# Substitutions in an antibody Fv against a DUF5666 protein

The target is a DUF5666 domain-containing protein from Limisphaerales: MAATAIMLGATMVQGAAAPSQNTVPPPAAKTSKRNPPFVGVVQKVDITKGTLTLNGKDGGRVFYVTSESRITKNGQPAKLTDAKVGEEAAGTFKDEDGKRYAVTLRLGPKPEPNPATK

The starting binder is an antibody Fv: VH: QVQLVQSGAEVKKPGSSVKVSCKASGGTFSSYAFSWVRQAPGQGLEWMGGIIPIFGKTNYAQKFQGRVTITADESTSTAYMELSSLRSEDTAVYYCARHIRFYYSDGVYWFDGLDIWGQGTTVTVSS VL: QSALTQPASVSASPGQSITISCTGTSSDVEIVDFDSWYQQHPGKAPKLLIFDVDDRASGVSHRFSGSKSGNTASLTISGLQAEDEADYYCASETIDLELVFGTGTKVTVL

This is the structural model for those sequences.
């Protein structure tokens, strides 16, 4: 069964759904000037269109990945072709003309902290 | 006017736990998100984690994952932070604070600045 | 290590203007947008000055202004007054929805 993040206004990255919260109050009406975050599990990668689809309602959340998108995997520069269905992806996006453009994109889970941490 | 009032100072031994309370008054508790921020003597501010009380939804700084538990009791408008396995470097002032605003996009809640702060709770860890 | 670096100290005379920088320094932070600035006097809880990049919190003097460009946010204090002598922190949210504070800046009014 595809693990879909539970839509509760809660942030979900995991493939396995946590039960319980199916509705959430709306957030504040005012929008932010910052690029909003996204997080999810990769459902589809379309190299020809340059898109990444994450889990979500209505067939998922589509993000356009361009030459201006900064892509990383395991803390290293990466390409859209390094995305794998079923893995976590997170980043920030901007909305232009009803399309979501990835400004930053991390493929896979957050890298482990530097072992030489002070 | 919203106020956050925290529990009193604590002196703890290494290896023990501490639980700090933060009671909100003068406003709607469940309409907001709250964070815990600590400050060791002479040091900067360090975020520990936060909670959206209406959902019981928590998020923890990776550094504290596994040692910190943040909870809320809506009936008393009180948030709690419990830090276990205390060490001397956990000696700090612990603040609770309210986020002025949060946003929702594509299934994600995310937050803005902390506009109301509790008075702080000093926790001293010494043998 | 902190992902947000600030100068350790800044000083100026009353009436002058200062700018405090806040720069992202790790690869994870390059995708974080800055959101807030705090003032902290000795022995007191922090006070919100700026949120959502450049919005002033209620009751905060127009002498305080925020801005950002690229990977750097800035707090400007114009018309410096003795009461502005304090520590100042920036903050940003990471893509993992963790809040990160900058290293802090002590402002001294000469």
């Amino acid at each position: 069964m595809a693990a879909t993040a539970i839509m509760l206004g809660a942030t979900m990255v995991q493939g396995a759904a946590a039960p319980s919260q199916n509705t959430v109050p709306p957030p504040a009406a005012k929008t932010s000037k910052r690029n909003p975050p996204f997080v999810g599990v990769v459902q589809k990668v379309d190299i020809t269109k340059g898109t990444l689809t994450l889990n979500g309602k209505d067939g998922g959340r589509v993000f356009y990945v361009t030459s201006e998108s900064r892509i990383t995997k395991n803390g290293q520069p990466a390409k859209l072709t390094d995305a794998k269905v079923g893995e976590e992806a997170a980043g920030t996006f901007k909305d232009e003309d009803g399309k979501r453009y990835a400004v930053t994109l991390r493929l896979g889970p957050k890298p482990e902290p530097n072992p030489a941490t002070k | 006017q919203v106020q956050l009032v925290q529990s009193g100072a604590e002196v703890k031994k290494p290896g023990s736990s501490v639980k700090v309370s933060c009671k909100a008054s003068g406003g709607t508790f469940s309409s907001y998100a709250f964070s815990w921020v600590r400050q060791a003597p002479g040091q900067g501010l360090e975020w520990m984690g936060g909670i959206i009380p209406i959902f019981g939804k928590t998020n923890y700084a990776q550094k504290f994952q596994g040692r910190v538990t943040i909870t809320a009791d809506e009936s008393t408008s009180t948030a709690y932070m419990e830090l276990s396995s205390l060490r001397s470097e956990d000696t700090a002032v612990y603040y609770c604070a309210r986020h002025i605003r949060f946003y929702y996009s594509d299934g994600v809640y995310w937050f803005d600045g902390l506009d109301i702060w509790g008075q702080g709770t000093t926790v001293t860890v010494s043998s | 290590q902190s992902a947000l670096t600030q100068p350790a100290s800044v000083s100026a005379s009353p009436g002058q203007s200062i700018t405090i920088s806040c720069t992202g320094t790790s690869s994870d932070v390059e995708i974080v947008d800055f959101d807030s600035w705090y003032q902290q006097h000795p022995g007191k809880a922090p006070k919100l000055l700026i949120f959502d990049v450049d919005d002033r919190a209620s009751g905060v003097s127009h002498r305080f202004s925020g801005s950002k460009s690229g990977n750097t946010a800035s707090l400007t204090i114009s018309g410096l007054q003795a009461e502005d002598e304090a520590d100042y922190y920036c903050a940003s949210e990471t893509i993992d929805l963790e809040l990160v504070f900058g290293t802090g800046t002590k402002v001294t009014v000469l």

Heavy-chain and light-chain residues carry the prefixes H: and L:, and target residues have none. Numbering runs sequentially along each chain, without an antibody numbering scheme.

The site is rich in lysine and arginine. It combines a loop running from K30 to P36, strands bearing P37, R61, F93, R100 and R106, and a further loop containing K110. In the starting design, CDR-H3 lies along the first loop and reaches the strands, while acidic light-chain residues pair with K33, R34, R70, R106 and K110. All structures and binding changes here are computed predictions, with nothing measured in the lab.

Variant 1. H:F102W leaves predicted affinity for the target about as it is. The phenylalanine in CDR-H3 rests against P27, and the larger tryptophan rests against neighbouring P26 as the pose adjusts. Trading one contact between an aromatic ring and a proline for another plausibly gains little. The starting sequence remains the working design, on which the next variant is built.

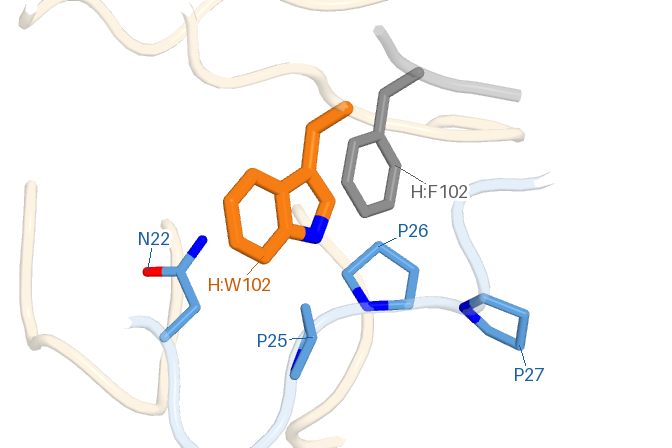
H:F102W near P25, P26 and P27, with the old side chain in gray, the new one in orange and target residues in blue. Here and below, any dashes link polar atoms that lie close in one sampled model; the description keeps to bonds found in a majority of the models.

Variant 2. Under H:F55K, predicted affinity for the target holds steady. This CDR-H2 phenylalanine only grazes L8, whereas the lysine lies against T11 and V13. In the shifted pose H:F102 also reaches V13, but H:R101 loses its packing against K30. The gains and losses may cancel, and the substitution is not kept.

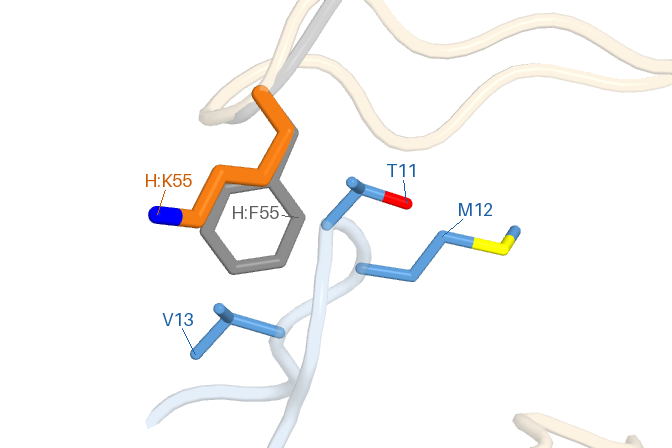
H:F55K with T11, M12 and V13, the old binder superimposed on the new pose.

Variant 3. Under H:G107F and L:L97Q, the modelled affinity of this binder moves upward. The CDR-H3 glycine has no consistent contact, but the phenylalanine packs against R61, and aromatic rings generally sit well against arginine. Nearby, H:D106 gains F38 and H:V108 gains P37 and F38. In CDR-L3, the leucine's packing on P37 gives way to a glutamine that just brushes M12 and P37. Broader contact with the strands may explain the gain, though this variant cannot assign it to either substitution. Both enter the working design.

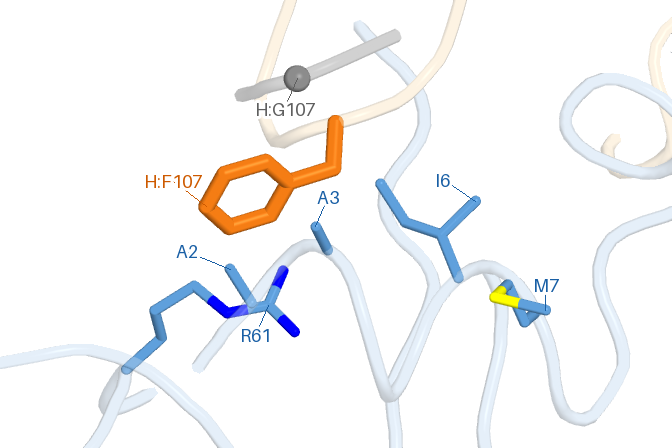
H:G107F with R61, A2, A3, I6 and M7.

Variant 4. With H:F111K and L:D33S introduced, the binder's predicted affinity falls. H:K111 keeps the hydrogen bond to R34, which comes from its backbone, but brings a positive charge toward a basic loop. In CDR-L1, the aspartate packs against R34 and hydrogen-bonds to the N35 backbone, while the shorter serine hardly reaches either. The salt bridge from L:D96 to K110 also goes. Either substitution could be responsible, and neither is kept.

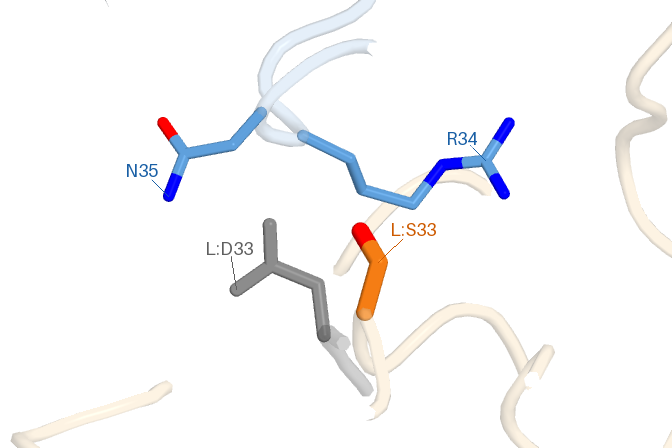
L:D33S beside R34 and N35, the old binder superimposed on the new pose.

Variant 5. With L:E30R and L:D52N, predicted binding goes down sharply. In the working design L:E30 forms a salt bridge with R106, whereas the arginine finds no lasting partner. L:D52 in CDR-L2 hydrogen-bonds to S32 and pairs with both K33 and R34, but neutral asparagine retains only packing on K33 and a hydrogen bond to its backbone. Salt bridges to R100 and K110 disappear elsewhere. Removing two acids and adding a base probably suits this positive surface poorly, and the pair is dropped.

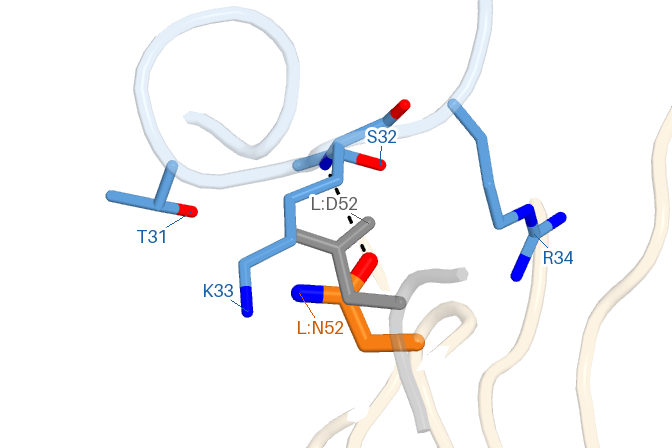
L:D52N beside T31, S32, K33 and R34.

Variant 6. H:D112S together with L:I31F leaves computed affinity essentially unchanged. The serine gives up the CDR-H3 aspartate's salt bridge to R34, perhaps tolerably because L:D35 and L:D52 also pair with that arginine. In CDR-L1, isoleucine skims R70, and the bulkier phenylalanine does no more than skim R70 and T104. The working design stays as it is.

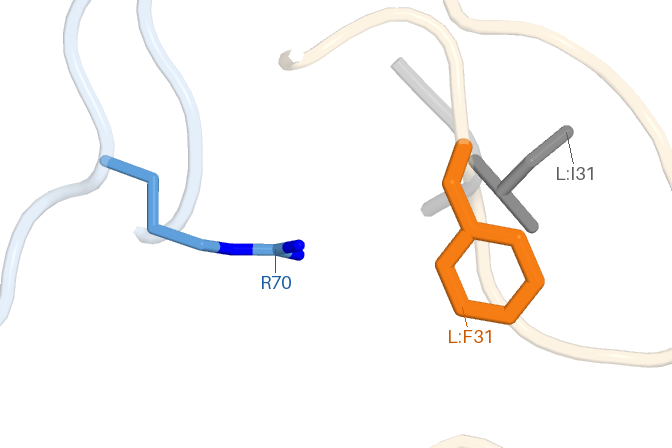
L:I31F beside R70.

Variant 7. Under L:E93R, predicted affinity for the target goes up. Charge alone would suggest otherwise, since this CDR-L3 glutamate forms a salt bridge with R34 and the arginine puts a like charge beside it. However, the arginine hydrogen-bonds to the N35 backbone. As the pose moves, H:S105 bonds to the P37 backbone and L:V53 packs against R34, although some contacts with K33 loosen. The new bonds may outweigh one salt bridge to an arginine that has other acidic partners. L:E93R joins the working design.

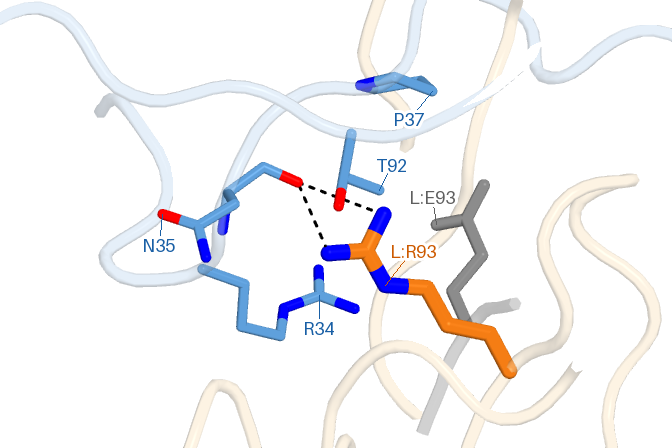
L:E93R with R34, N35, P37 and T92.

Variant 8. Under H:Y104F and H:S105K, the expected affinity of this binder moves downward. Position H:104 goes from no regular contact to a faint one with P27. The lysine packs against P36 and F93 and forms a salt bridge with D95, but the serine's hydrogen bond to the P37 backbone is gone. H:D106 also loses F38 and its salt bridge to R61, and H:W110 comes off R34. The longer side chain may win its contacts at its neighbours' expense. Neither substitution is retained.

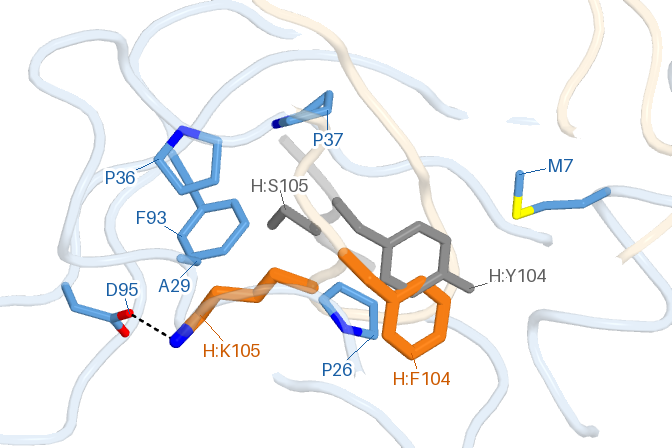
H:S105K and H:Y104F with P26, P36, P37, F93 and D95.

Variant 9. With H:I100V introduced, the binder's modelled affinity holds steady. Neither isoleucine nor valine makes a consistent target contact from this position near the base of CDR-H3. The pose shifts, but trimming one carbon here appears to matter little, and the working design keeps isoleucine.

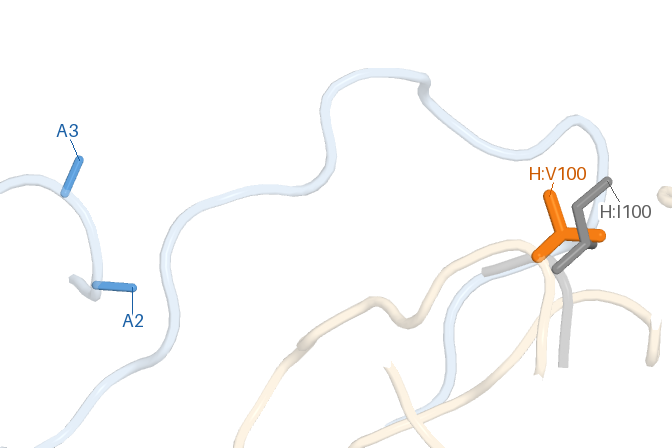
H:I100V with A2 and A3.

Variant 10. With H:K57Y and H:F102H, predicted binding goes down steeply. Beforehand, H:K57 in CDR-H2 only grazes S20, and H:F102 no longer has a stable contact. The variant cannot be placed reliably on the target, so there are no new contacts to interpret, and the sparse old ones do not explain so large a loss. The pair is discarded.

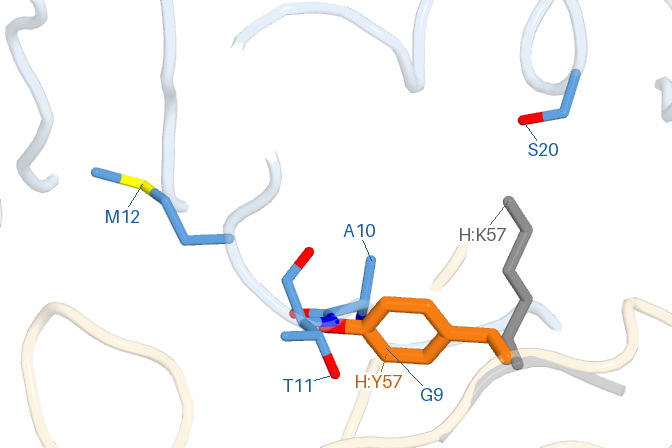
H:K57Y with G9 to M12 and S20, the variant superimposed on the earlier design's pose.

Variant 11. The reversion H:F107G leaves predicted affinity about where it is. Glycine gives up the ring's packing against A18 and R61, while H:Y103 loses T31 and L:D96 loses its salt bridge to K110. The phenylalanine thus seems dispensable in this background, which cautions against crediting it alone for variant 3. With no gain from reverting, H:F107 stays.

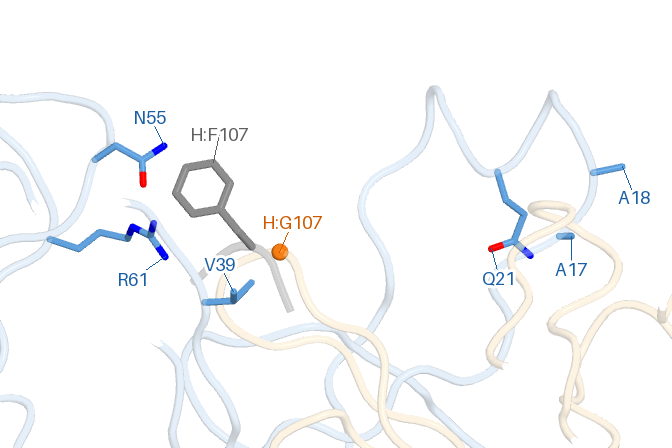
H:F107G with A17, A18, V39 and R61.

Variant 12. Under H:T58I, computed affinity for the target stays level. The CDR-H2 threonine has no persistent contact, and isoleucine only brushes A5. The added hydrophobic surface apparently finds little to cover at this edge of the interface, and the substitution is not carried forward.

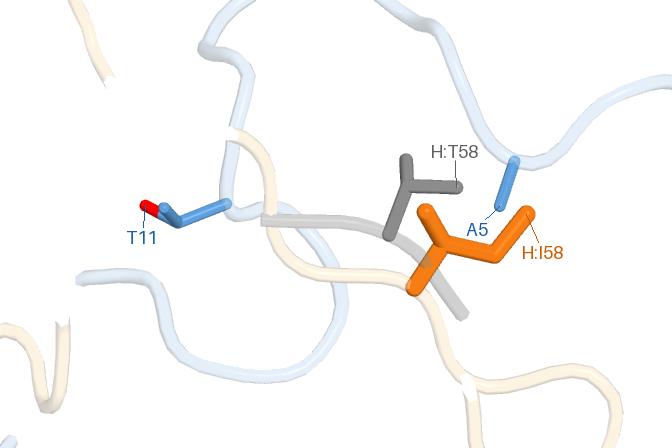
H:T58I with A5 and T11.

Variant 13. Under H:Y103N and L:D55S, the predicted affinity of this binder moves downward. The tyrosine lies against T31 and S32, while the smaller asparagine makes only glancing contact with A29 and K30. In CDR-L2, the aspartate's salt bridge to K33 becomes a hydrogen bond from serine. Both changes appear to loosen the hold on the same loop, so their shares cannot be separated. The working design is unchanged.

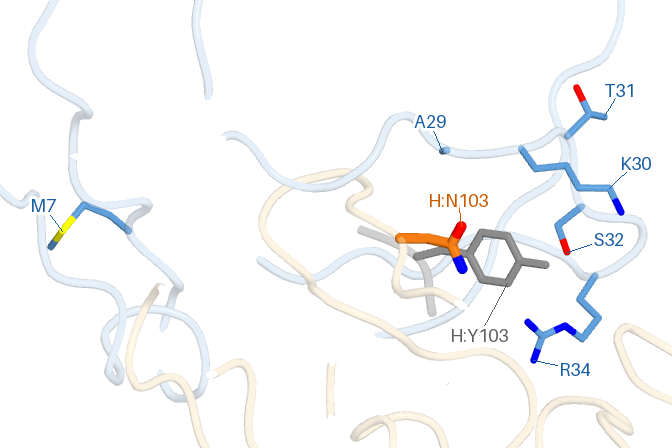
H:Y103N beside A29, K30, T31 and S32.

Variant 14. With L:D35T and L:D96E introduced, the binder's expected affinity falls a long way. In the working design L:D35 packs and forms a salt bridge with R34, and L:D96 pairs with R106 and K110. The variant yields no dependable pose. Threonine removes a charge, while glutamate keeps one but holds it a carbon farther out, so lost attraction, altered geometry or both could be at work. Both aspartates stay.

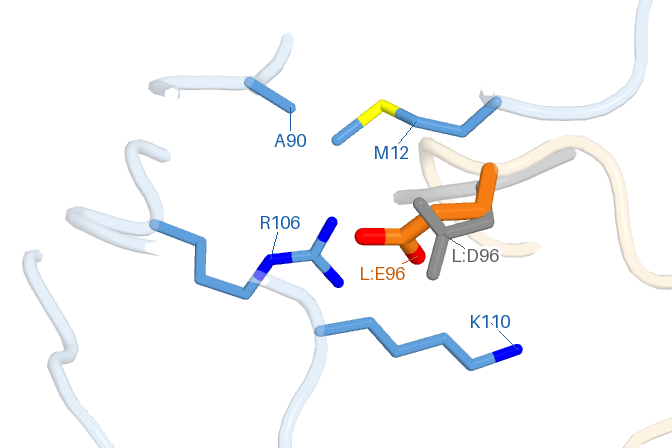
L:D96E with A90, R106 and K110, the variant superimposed on the earlier design's pose.

Variant 15. With H:I52H and H:Y109F, predicted binding goes down. Position H:52 makes no steady contact with either side chain. H:Y109 packs against L8 and G9 and shares a backbone-to-backbone hydrogen bond with L8, whereas phenylalanine merely skims T11. The bond from H:S105 to P37 is also lost. The tyrosine hydroxyl may help position this part of CDR-H3, although an indirect effect of H:I52H remains possible. Neither is adopted.

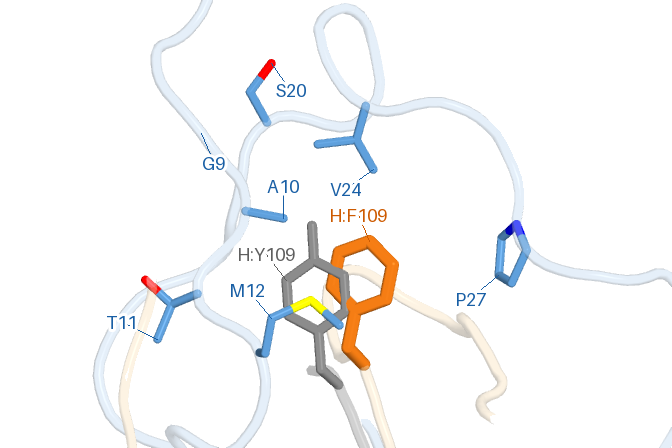
H:Y109F with G9, A10, T11 and M12.

Variant 16. H:Y109H greatly weakens predicted affinity for the target. Histidine keeps none of the tyrosine's contacts with L8 and G9 and finds no stable replacement. Along CDR-H3, H:R101 loses its packing on K30, H:Y103 loses T31, and H:S105 loses its bond to P37. This single substitution shows that the position matters in the model, and together with variant 15 it suggests that an aromatic ring alone is insufficient to seat the loop. The tyrosine stays.

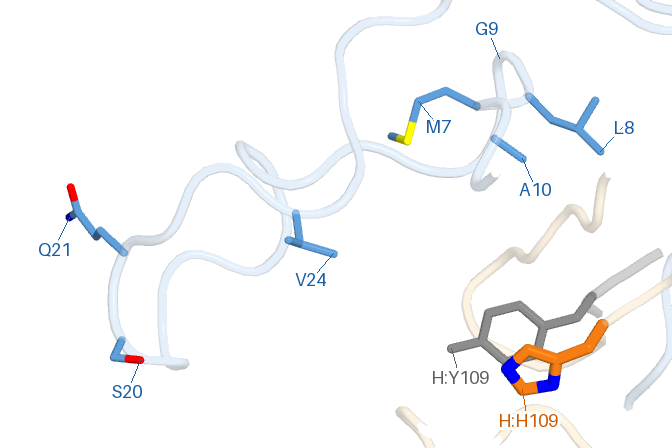
H:Y109H with M7, L8, G9 and A10.

Variant 17. Under H:F107G and L:D96N, modelled affinity for the target drops sharply. Glycine again gives up A18 and R61. The asparagine hydrogen-bonds to R106 and still packs against K110, but cannot form the aspartate's salt bridges with them. CDR-H3 contacts with K30, T31 and P37 also slip. Because H:F107G alone changes little in the same background, the lost charge at L:96 is the likelier cause, possibly compounded by the glycine. The variant is set aside.

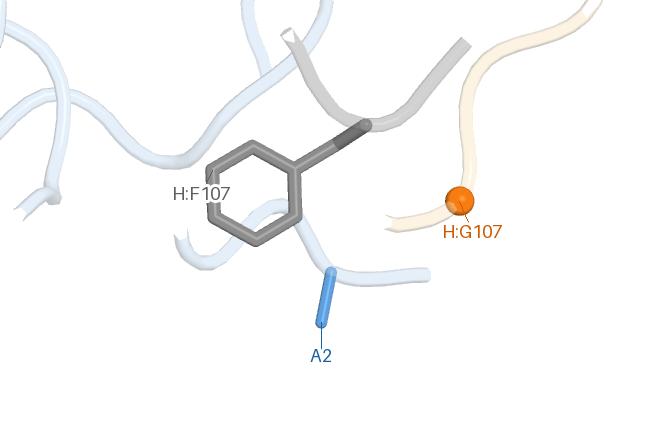
H:F107G with A2, the old binder superimposed on the new pose.

The best design overall is variant 7, which carries H:G107F, L:L97Q and L:E93R. It is predicted to bind far better than the starting design, and its interface is modelled with confidence.

Its sequence is: VH: QVQLVQSGAEVKKPGSSVKVSCKASGGTFSSYAFSWVRQAPGQGLEWMGGIIPIFGKTNYAQKFQGRVTITADESTSTAYMELSSLRSEDTAVYYCARHIRFYYSDFVYWFDGLDIWGQGTTVTVSS VL: QSALTQPASVSASPGQSITISCTGTSSDVEIVDFDSWYQQHPGKAPKLLIFDVDDRASGVSHRFSGSKSGNTASLTISGLQAEDEADYYCASRTIDQELVFGTGTKVTVL

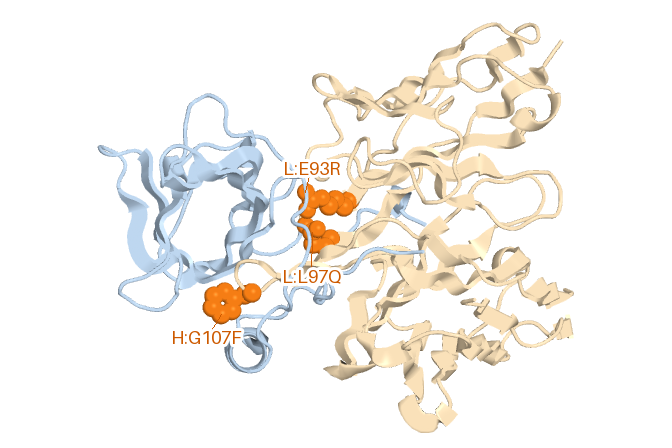
The whole final complex, with the target in pale blue, the binder in pale orange and side chains that differ from the start as orange spheres.

Against this target, the predictions favor acidic light-chain residues facing the basic side chains: L:D35 and L:D52 at R34, L:D54 and L:D55 at K33, and L:E30, L:D96 and L:E98 around R106 and K110. The case is clearest for aspartate at L:96, since the others are changed only in unresolved pairs or left untested. Charge matching has limits, however. At L:93, an arginine that bonds to the N35 backbone is preferred to glutamate, and the salt bridge from H:D112 appears expendable.

In CDR-H3, the predictions favor tyrosine at H:109 against L8 and G9. Paired substitutions more tentatively support a large aromatic at H:103 and a small hydrogen-bonding residue at H:105. H:D106, H:V108 and H:W110 supply much of the remaining contact with the strands and loop, though none is varied. H:F107 and L:Q97 help when introduced together, but the phenylalanine can later be removed at little predicted cost.

The changes to avoid are those that strip negative charge from the light chain's aspartate contacts, replace H:Y109, or gain a local contact while displacing the rest of CDR-H3. Single substitutions at the margins, at H:55, H:58, H:100 and H:102, offer little predicted benefit, and the combination of H:K57Y and H:F102H warns that residues with little target contact are not always safe to change.